The target is the putative pre-16S rRNA nuclease of Mycoplasma todarodis.

Target sequence: MARKIGLDLGSRSLGIALSDPLNFTAQGKENFRFDERDWETALNRLSDYFQEYDIDTIVLGYVTYPSGDKSDTTYMIEEFRGLLEQKFDVPIIYIDEANTTNKAHEIMIKANVSRKKRKQSKDKLAAQLILEDYLMRI

Starting minibinder sequence: MSRAEREREEEIRRLLRLIKKRIRVLEDYQLENGVYNEGSEAELKMFRRLRRIAKRRRDIPLMHAIIAGLAAYLQEVIAAVDAKKAQ

Folding the sequences together gives this model.
């Protein structure tokens, strides 16, 4: 069964999450680091997942100012989306990140996770929450 | 009806559709992989009954509990399929 992959883009990082074989749940896989805006390195890492798994959808986190106006981060995400379209022949779906960061903090606090583990888990959790949001909609 | 009422009704319909779909997906996956049995039938029947109760009561917390239960059952089903493939 084809899987879904969730992405949380930063200028120096790509959070990656992958769905289970039946697309019910998401698991954070890693927060891959690269030199600022080195998209080629990020795309090459993402290609490793496409080689290992049968993936039919990219779910990409999308963010704007609360007003709806585009930020520098928004334009960066849109640039990356264009590169994804060139490299991968699958649909790319945006998911609004506005609510996912707050949920990550709430989950970590309620779980009483240590400060160090919270930091490591938070880096993976953003992509996981983006993908979970998508999976709850399909 | 108010905007808030409309949004709640849409959420209820969405959650019920998701539950129904996931029950079907779990059933089909077990049939396709030859692990469907009397235990599978009983488990899915229980989820279908819980969905009907949640629908009748319009009980969103119960709908989320059903979704969590389906995720836990998924892990059992994946394990059963993996075990069969290792034989």
């Amino acid at each position: 069964m084809a899987r879904k992959i969730g992405l949380d883009l930063g200028s120096r990082s790509l959070g990656i999450a992958l769905s289970d074989p039946l697309n019910f749940t998401a698991q954070g896989k890693e927060n891959f680091r690269f030199d600022e805006r080195d998209w080629e390195t990020a795309l090459n890492r993402l290609s490793d997942y496409f080689q290992e798994y049968d993936i039919d959808t990219i779910v990409l986190g999308y963010v704007t100012y609360p007003s709806g106006d585009k930020s520098d981060t928004t334009y960066m995400i849109e640039e990356f989306r264009g590169l994804l379209e060139q490299k991968f022949d699958v649909p790319i779906i945006y998911i609004d990140e506005a609510n996912t960061t707050n949920k990550a903090h709430e989950i970590m606090i309620k779980a009483n996770v240590s400060r160090k583990k919270r930091k490591q888990s938070k880096d993976k959790l953003a992509a996981q929450l983006i993908l979970e949001d998508y999976l709850m909609r399909i | 009806m108010s905007r808030a009422e409309r949004e709640r009704e849409e959420e209820i319909r969405r959650l019920l559709r998701l539950i129904k779909k996931r029950i079907r997906v779990l059933e089909d996956y077990q049939l396709e992989n030859g692990v469907y049995n009397e235990g599978s039938e009983a488990e899915l029947k229980m989820f279908r009954r819980l969905r009907r109760i949640a629908k009748r009561r319009r009980d969103i917390p119960l709908m989320h509990a059903i979704i969590a239960g389906l995720a836990a059952y998924l892990q059992e089903v994946i394990a059963a399929v993996d075990a069969k493939k290792a034989q």

Every structure and binding outcome here is a computed prediction, and none has been measured in an experiment.

What happens if we change the binder's Leu18 to Met in helix 1 and Ala71 to Ser in helix 3?

Prediction: Binding is predicted to be far weaker than for the starting design, our first baseline. There, Leu18 rests against target Met136, and Ala71 grazes target Thr25. The new design has no reliable placement on the target, so we cannot inspect its contacts or tell whether the flexible methionine or the polar serine is responsible.

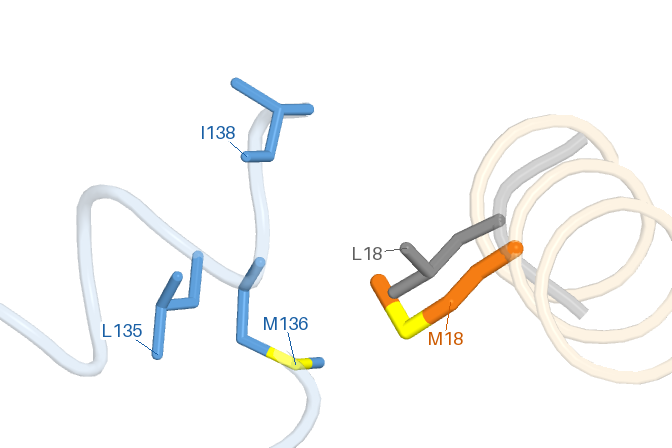
Binder Leu18 to Met beside target Leu135, Met136 and Ile138, with the old side chain gray, the new one orange and the target's residues blue. The close-ups each come from a single predicted structure, whose polar contacts are dashed; the text counts only contacts that most of the models share.

What if the binder instead takes Leu18 to His and Val25 to Ile, both in helix 1?

Prediction: This design scores far below the baseline, and its binding position is uncertain. Both original residues meet nonpolar target side chains: Leu18 touches Met136, and Val25 touches Leu22 and Phe24. A polar histidine may be a poor partner for methionine, though this pair alone cannot assign the loss.

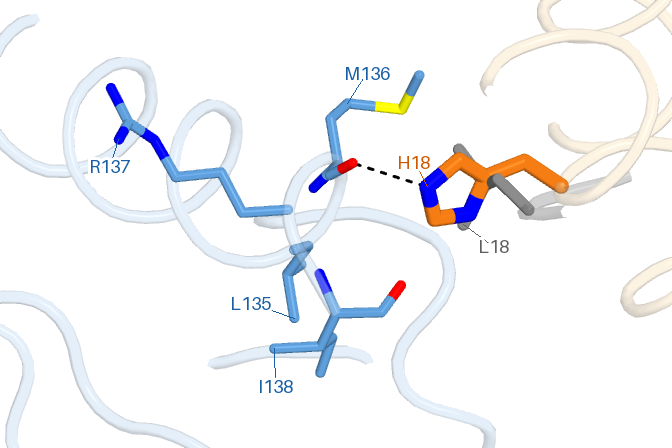
Binder Leu18 to His, with target Leu135, Met136, Arg137 and Ile138.

How does the binder fare with Val25 to Ile together with Leu74 to Gly in helix 3?

Prediction: Predicted binding is far stronger, and this design becomes the baseline. Ile25, one carbon larger than valine, keeps target Leu22 and Phe24 and also reaches target Met1. Leu74 lies against target Asp20, Leu22 and Phe24, whereas Gly74 only brushes Leu22.

Other binder residues gain contacts: Tyr29 meets target Pro21, Gln75 hydrogen-bonds to target Asp20, and Ile78 leans on that same aspartate. Removing a bulky side chain plausibly lets this target loop settle closer, although the two changes share the credit.

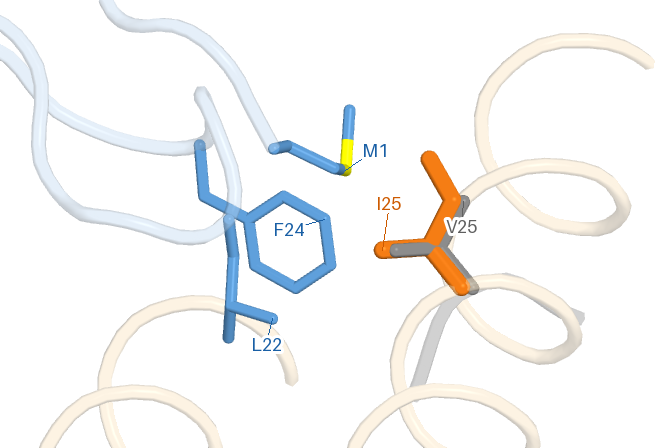
Binder Val25 to Ile, with target Met1, Leu22 and Phe24.

Suppose we change the binder's Lys21 to Arg in helix 1 and Gly74 to Leu: what follows?

Prediction: The design scores below the baseline. Arg21 makes the same hydrogen bond as lysine, to the backbone of target Ile138. Leu74 regains target Asp20, Leu22 and Phe24, but the contacts just gained by binder Tyr29, Gln75 and Ile78 disappear. This suggests that leucine makes its own contacts at its neighbors' expense.

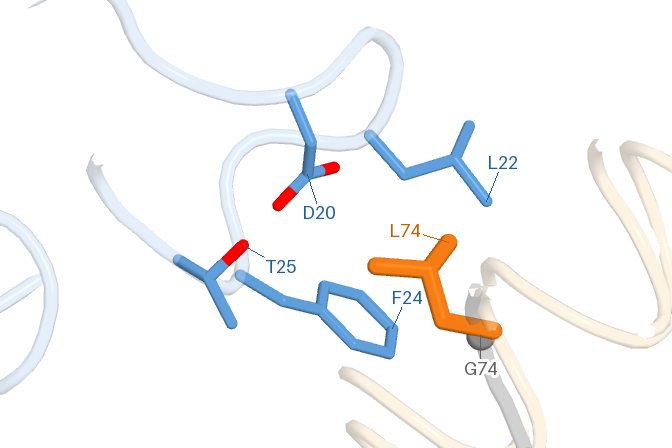
Binder Gly74 to Leu, with target Asp20, Leu22, Phe24 and Thr25.

What do you expect from the binder's Arg22 to His in helix 1 and Gln75 to Arg in helix 3?

Prediction: The pair is predicted to be very harmful, and no dependable complex emerges. In the baseline, Arg22 lies against target Phe24 and hydrogen-bonds to the backbone of target Leu135, while Gln75 hydrogen-bonds to target Asp20 and Thr25. Histidine may lack the reach for the first role, and arginine may be too large for the second.

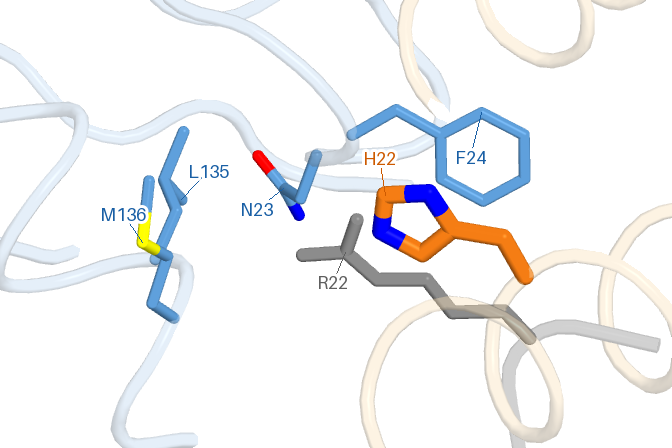
Binder Arg22 to His, with target Asn23, Phe24, Leu135 and Met136.

And if the binder carries Lys21 to Arg and Arg22 to Leu?

Prediction: Predicted binding is much weaker than the baseline's, with the binder's placement unresolved. Leucine could in principle cover target Phe24, but its side chain cannot hydrogen-bond to target Leu135. An arginine next door, where lysine bonds to the backbone of target Ile138, does not appear to compensate.

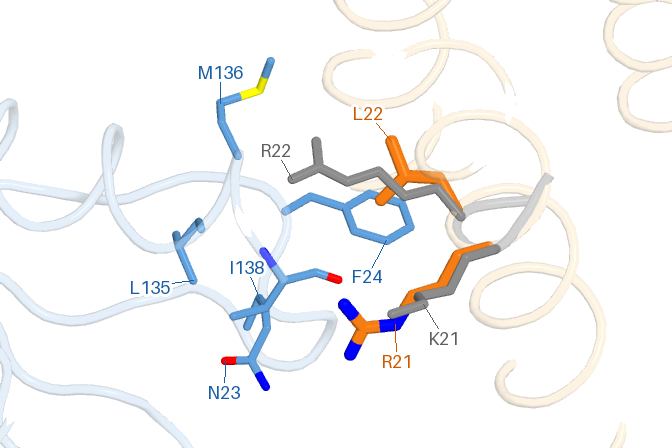
Binder Arg22 to Leu and Lys21 to Arg, overlaid on the earlier design's pose, with target Phe24, Leu135, Met136 and Ile138.

What comes of Arg14 to Glu and Arg22 to Gly, both in the binder's first helix?

Prediction: The design falls far below the baseline and has no trustworthy bound structure. Both arginines donate hydrogen bonds to the target's backbone, Arg14 at Met136 and Arg22 at Leu135. Neither replacement has a side chain suited to that job, and glycine also leaves nothing to lay against target Phe24.

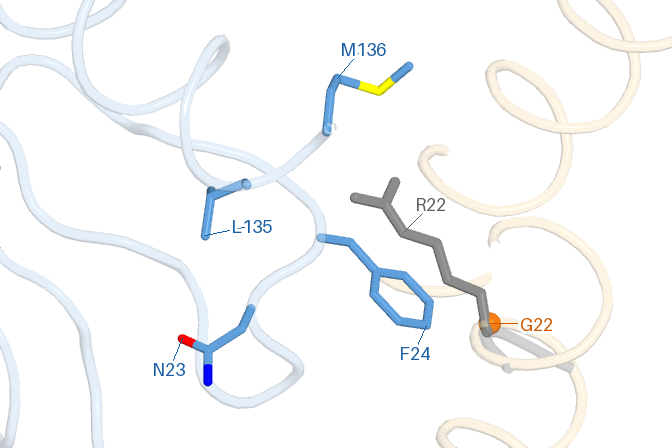
Binder Arg22 to Gly, overlaid on the earlier design's pose, with target Asn23, Phe24, Leu135 and Met136.

Where does a binder with Arg22 to Val and Gln75 to His land?

Prediction: It scores far below the baseline, without a clear binding position. Valine is short and nonpolar, so it is unlikely to bridge target Phe24 and Leu135 as arginine does. Histidine can form hydrogen bonds, but its rigid ring may not reproduce those of Gln75 with target Asp20 and Thr25.

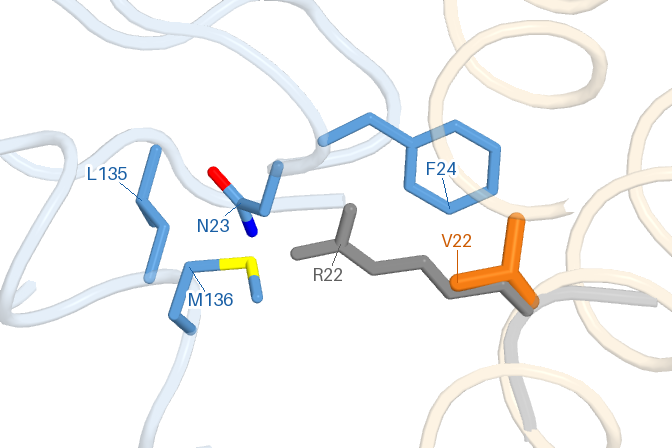
Binder Arg22 to Val, overlaid on the earlier design's pose, with target Asn23, Phe24, Leu135 and Met136.

How about the binder's Leu18 to Met combined with Arg22 to Glu?

Prediction: Together they are predicted to be very harmful, leaving the complex too uncertain to read. Glutamate puts a negative charge where arginine donates a hydrogen bond to the backbone of target Leu135, a likely mismatch. Methionine may add to the loss by altering the fit against target Met136.

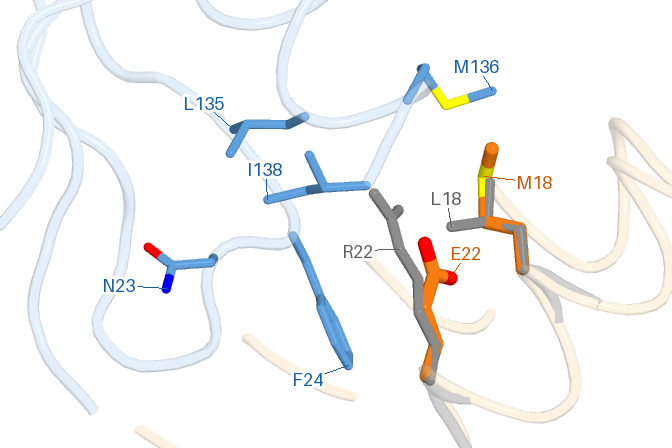
Binder Arg22 to Glu and Leu18 to Met, overlaid on the earlier design's pose, with target Phe24, Leu135, Met136 and Ile138.

What is the effect of the binder's Tyr29 to Arg in helix 1 and Ile67 to Val in helix 3?

Prediction: Predicted binding is far weaker, and the binder finds no convincing placement. In the baseline, Tyr29 covers target Pro21 and Leu22, and Ile67 touches target Met136. Trading an aromatic ring for a charged group and shortening the isoleucine could each erode nonpolar packing.

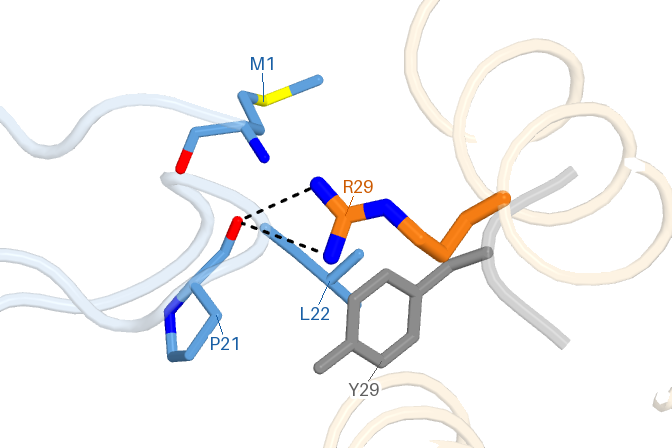
Binder Tyr29 to Arg, with target Met1, Pro21 and Leu22.

What if we change the binder's Leu18 to Ile, along with Met46 to Glu in helix 2?

Prediction: This design scores above the baseline and replaces it. Ile18 sits against target Met136 just as leucine does, and position 46 has no consistent target contact with either residue. Two hydrogen bonds are actually lost, from binder Lys21 to the backbone of target Ile138 and from binder Gln75 to target Asp20. The contacts do not explain the gain.

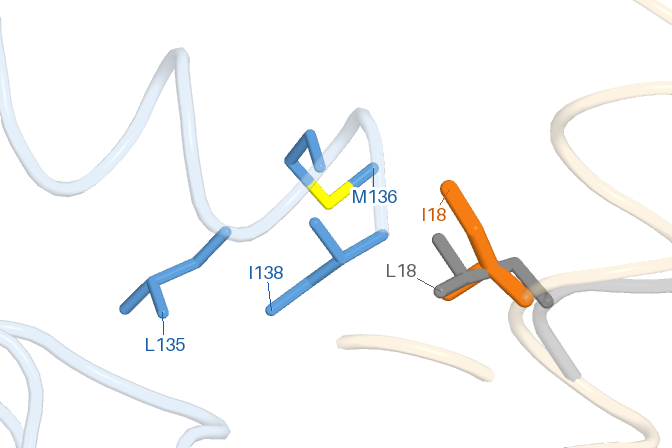
Binder Leu18 to Ile, with target Leu135, Met136 and Ile138.

How do Ile12 to Arg and Leu31 to Arg, both in the binder's first helix, affect the design?

Prediction: The pair is predicted to be harmless, scoring about level with the baseline, and is not carried forward. Neither position steadily engages the target before or after, which is probably why two new positive charges matter so little.

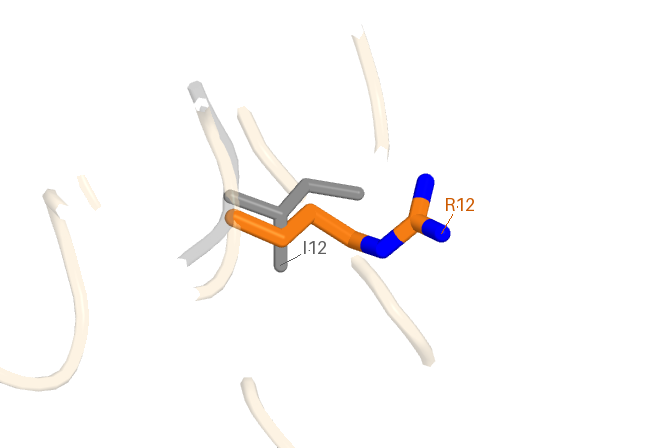
Binder Ile12 to Arg, with no target residue near enough to be drawn.

What would Leu15 to Trp and Arg22 to Met do in that same binder helix?

Prediction: They make predicted binding far weaker. Met22 still touches target Phe24 but lacks arginine's hydrogen bonds to the backbone of target Phe24 and Leu135. Leu15 only skims target Met136, whereas Trp15 lies against target Lys103 and Ile107.

Binder His64 and Ile67 also meet target Ile107, binder Ala71 meets target Met108, and binder Arg14 and Ile67 both let go of target Met136. The binder appears to shift toward another surface, so new contacts need not mean a better design.

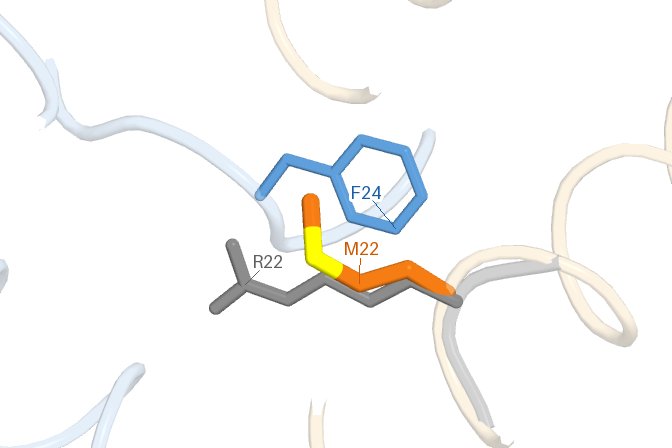
Binder Arg22 to Met beside target Phe24, with the old binder overlaid on the new pose.

What happens with Gly74 to Leu and Lys85 to Arg in the binder's third helix?

Prediction: Predicted binding is weaker than the baseline's. Position 85 makes no lasting target contact either way. Leu74 again presses on target Asp20, Leu22 and Phe24, while binder Ile25 loses target Met1 and binder Ile78 loses target Asp20 and Leu22. Leucine has now accompanied a decline with two different partner changes, strengthening the inference that its bulk gets in the way.

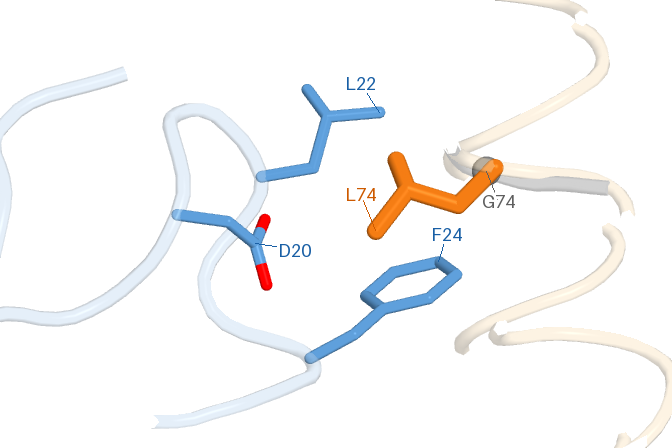
Binder Gly74 to Leu, with target Asp20, Leu22 and Phe24.

How does the binder respond to Arg22 to Ala and Leu26 to Tyr in helix 1?

Prediction: It scores far below the baseline and cannot be placed with confidence. Both original side chains touch target Phe24. Alanine gives up arginine's reach and its hydrogen bonds to the target backbone, and tyrosine may crowd the phenylalanine ring.

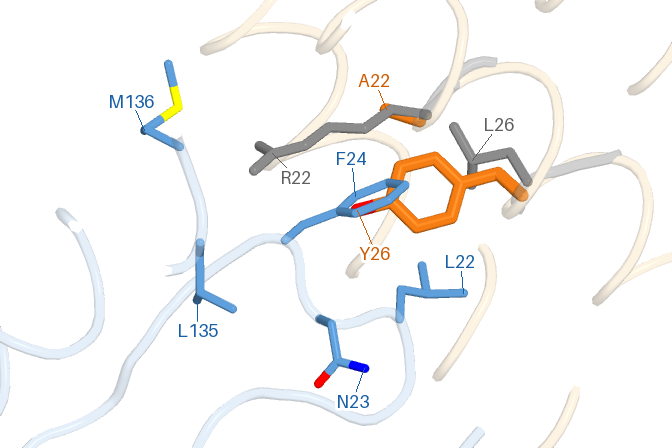
Binder Arg22 to Ala and Leu26 to Tyr, overlaid on the earlier design's pose, with target Leu22, Phe24 and Leu135.

And with Arg22 to Leu and Leu26 to Phe at those same binder positions?

Prediction: Predicted binding is much weaker, with no well-defined complex. Both replacements are hydrophobic and might seem suited to target Phe24, yet neither side chain can make arginine's hydrogen bonds. Because Arg22 changes too, we cannot judge an aromatic residue at position 26 on its own.

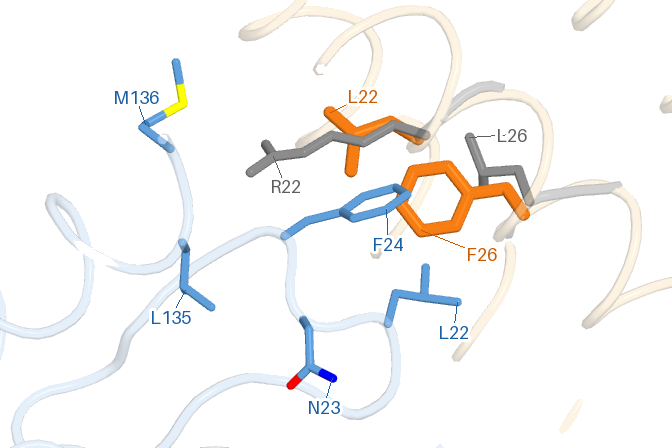
Binder Arg22 to Leu and Leu26 to Phe, overlaid on the earlier design's pose, with target Leu22, Phe24 and Leu135.

What do you expect from Ala71 to Asn and Ile78 to Met in the binder's third helix?

Prediction: Predicted binding is essentially unchanged, and the baseline stays. Met78 covers target Asp20, Pro21 and Leu22 as isoleucine does. Ala71 only grazes target Phe24 and Thr25, whereas Asn71 rests against Thr25, but binder Ile67 loses target Met136. These differences may cancel, or may each matter little.

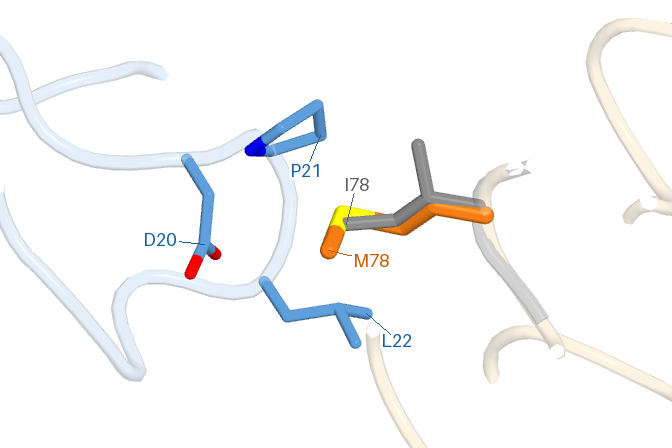
Binder Ile78 to Met, with target Asp20, Pro21 and Leu22.

Suppose the binder takes Arg14 to His, plus Leu50 to Lys in helix 2: how does it compare?

Prediction: The pair is predicted to be helpful, and both changes join the baseline. His14 keeps arginine's hydrogen bond to the backbone of target Met136, so a shorter donor seems sufficient here. Neither Leu50 nor Lys50 holds a steady contact with the target. The contacts offer no reason for the improvement, and neither change can claim it alone.

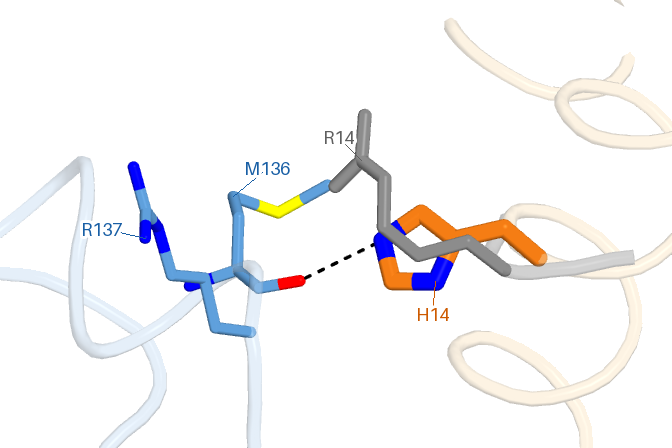
Binder Arg14 to His, with target Met136 and Arg137.

What follows from the binder's Arg22 to Met together with Leu26 to Tyr?

Prediction: The design scores far below the baseline, and its position on the target is unsettled. Methionine offers a long, flexible chain but cannot replace arginine's hydrogen bond to the backbone of target Leu135. Tyrosine may also disturb the packing that Leu26 provides against target Phe24.

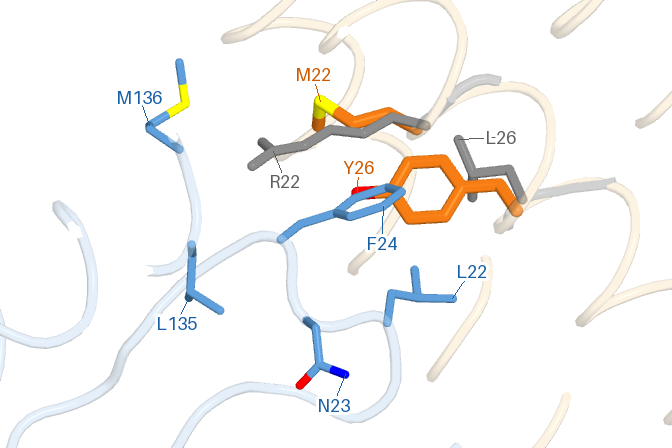
Binder Arg22 to Met and Leu26 to Tyr, overlaid on the earlier design's pose, with target Leu22, Phe24 and Leu135.

The best design overall carries Arg14 to His, Leu18 to Ile, Val25 to Ile, Met46 to Glu, Leu50 to Lys and Leu74 to Gly. It scores far above the starting binder, and its interface is predicted with confidence.

Final sequence: MSRAEREREEEIRHLLRIIKKRIRILEDYQLENGVYNEGSEAELKEFRRKRRIAKRRRDIPLMHAIIAGLAAYGQEVIAAVDAKKAQ

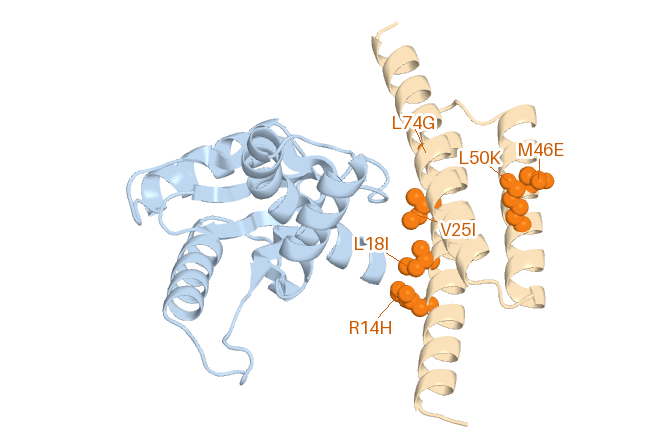
The whole final complex, with the target pale blue, the binder pale orange and the side chains that differ from the start as orange spheres.

So what does this target want from a binder? The predictions favor nonpolar coverage of the target loop from Asp20 to Phe24, combined with hydrogen bonds to the target backbone at Leu135 and Met136. Binder Arg22 links the two regions, apparently by being both long and a hydrogen-bond donor. Every design that replaces it scores far lower, though each also carries another change.

Around it, the favored binder has a donor such as His14 and a branched hydrophobic residue such as Ile18, both facing target Met136, while its Lys21 rests on target Ile138. Binder Ile25, Leu26 and the aromatic Tyr29 cover the target loop from helix 1. Helix 3 adds a hydrophobic residue at position 78, either isoleucine or methionine, and glycine at position 74 seems to leave room for the others to close in.

The predictions argue against replacing binder Arg22 or restoring leucine at position 74. More tentatively, since the changes come in pairs, they disfavor methionine or histidine at binder position 18, tryptophan at 15, and arginine at 29 combined with valine at 67.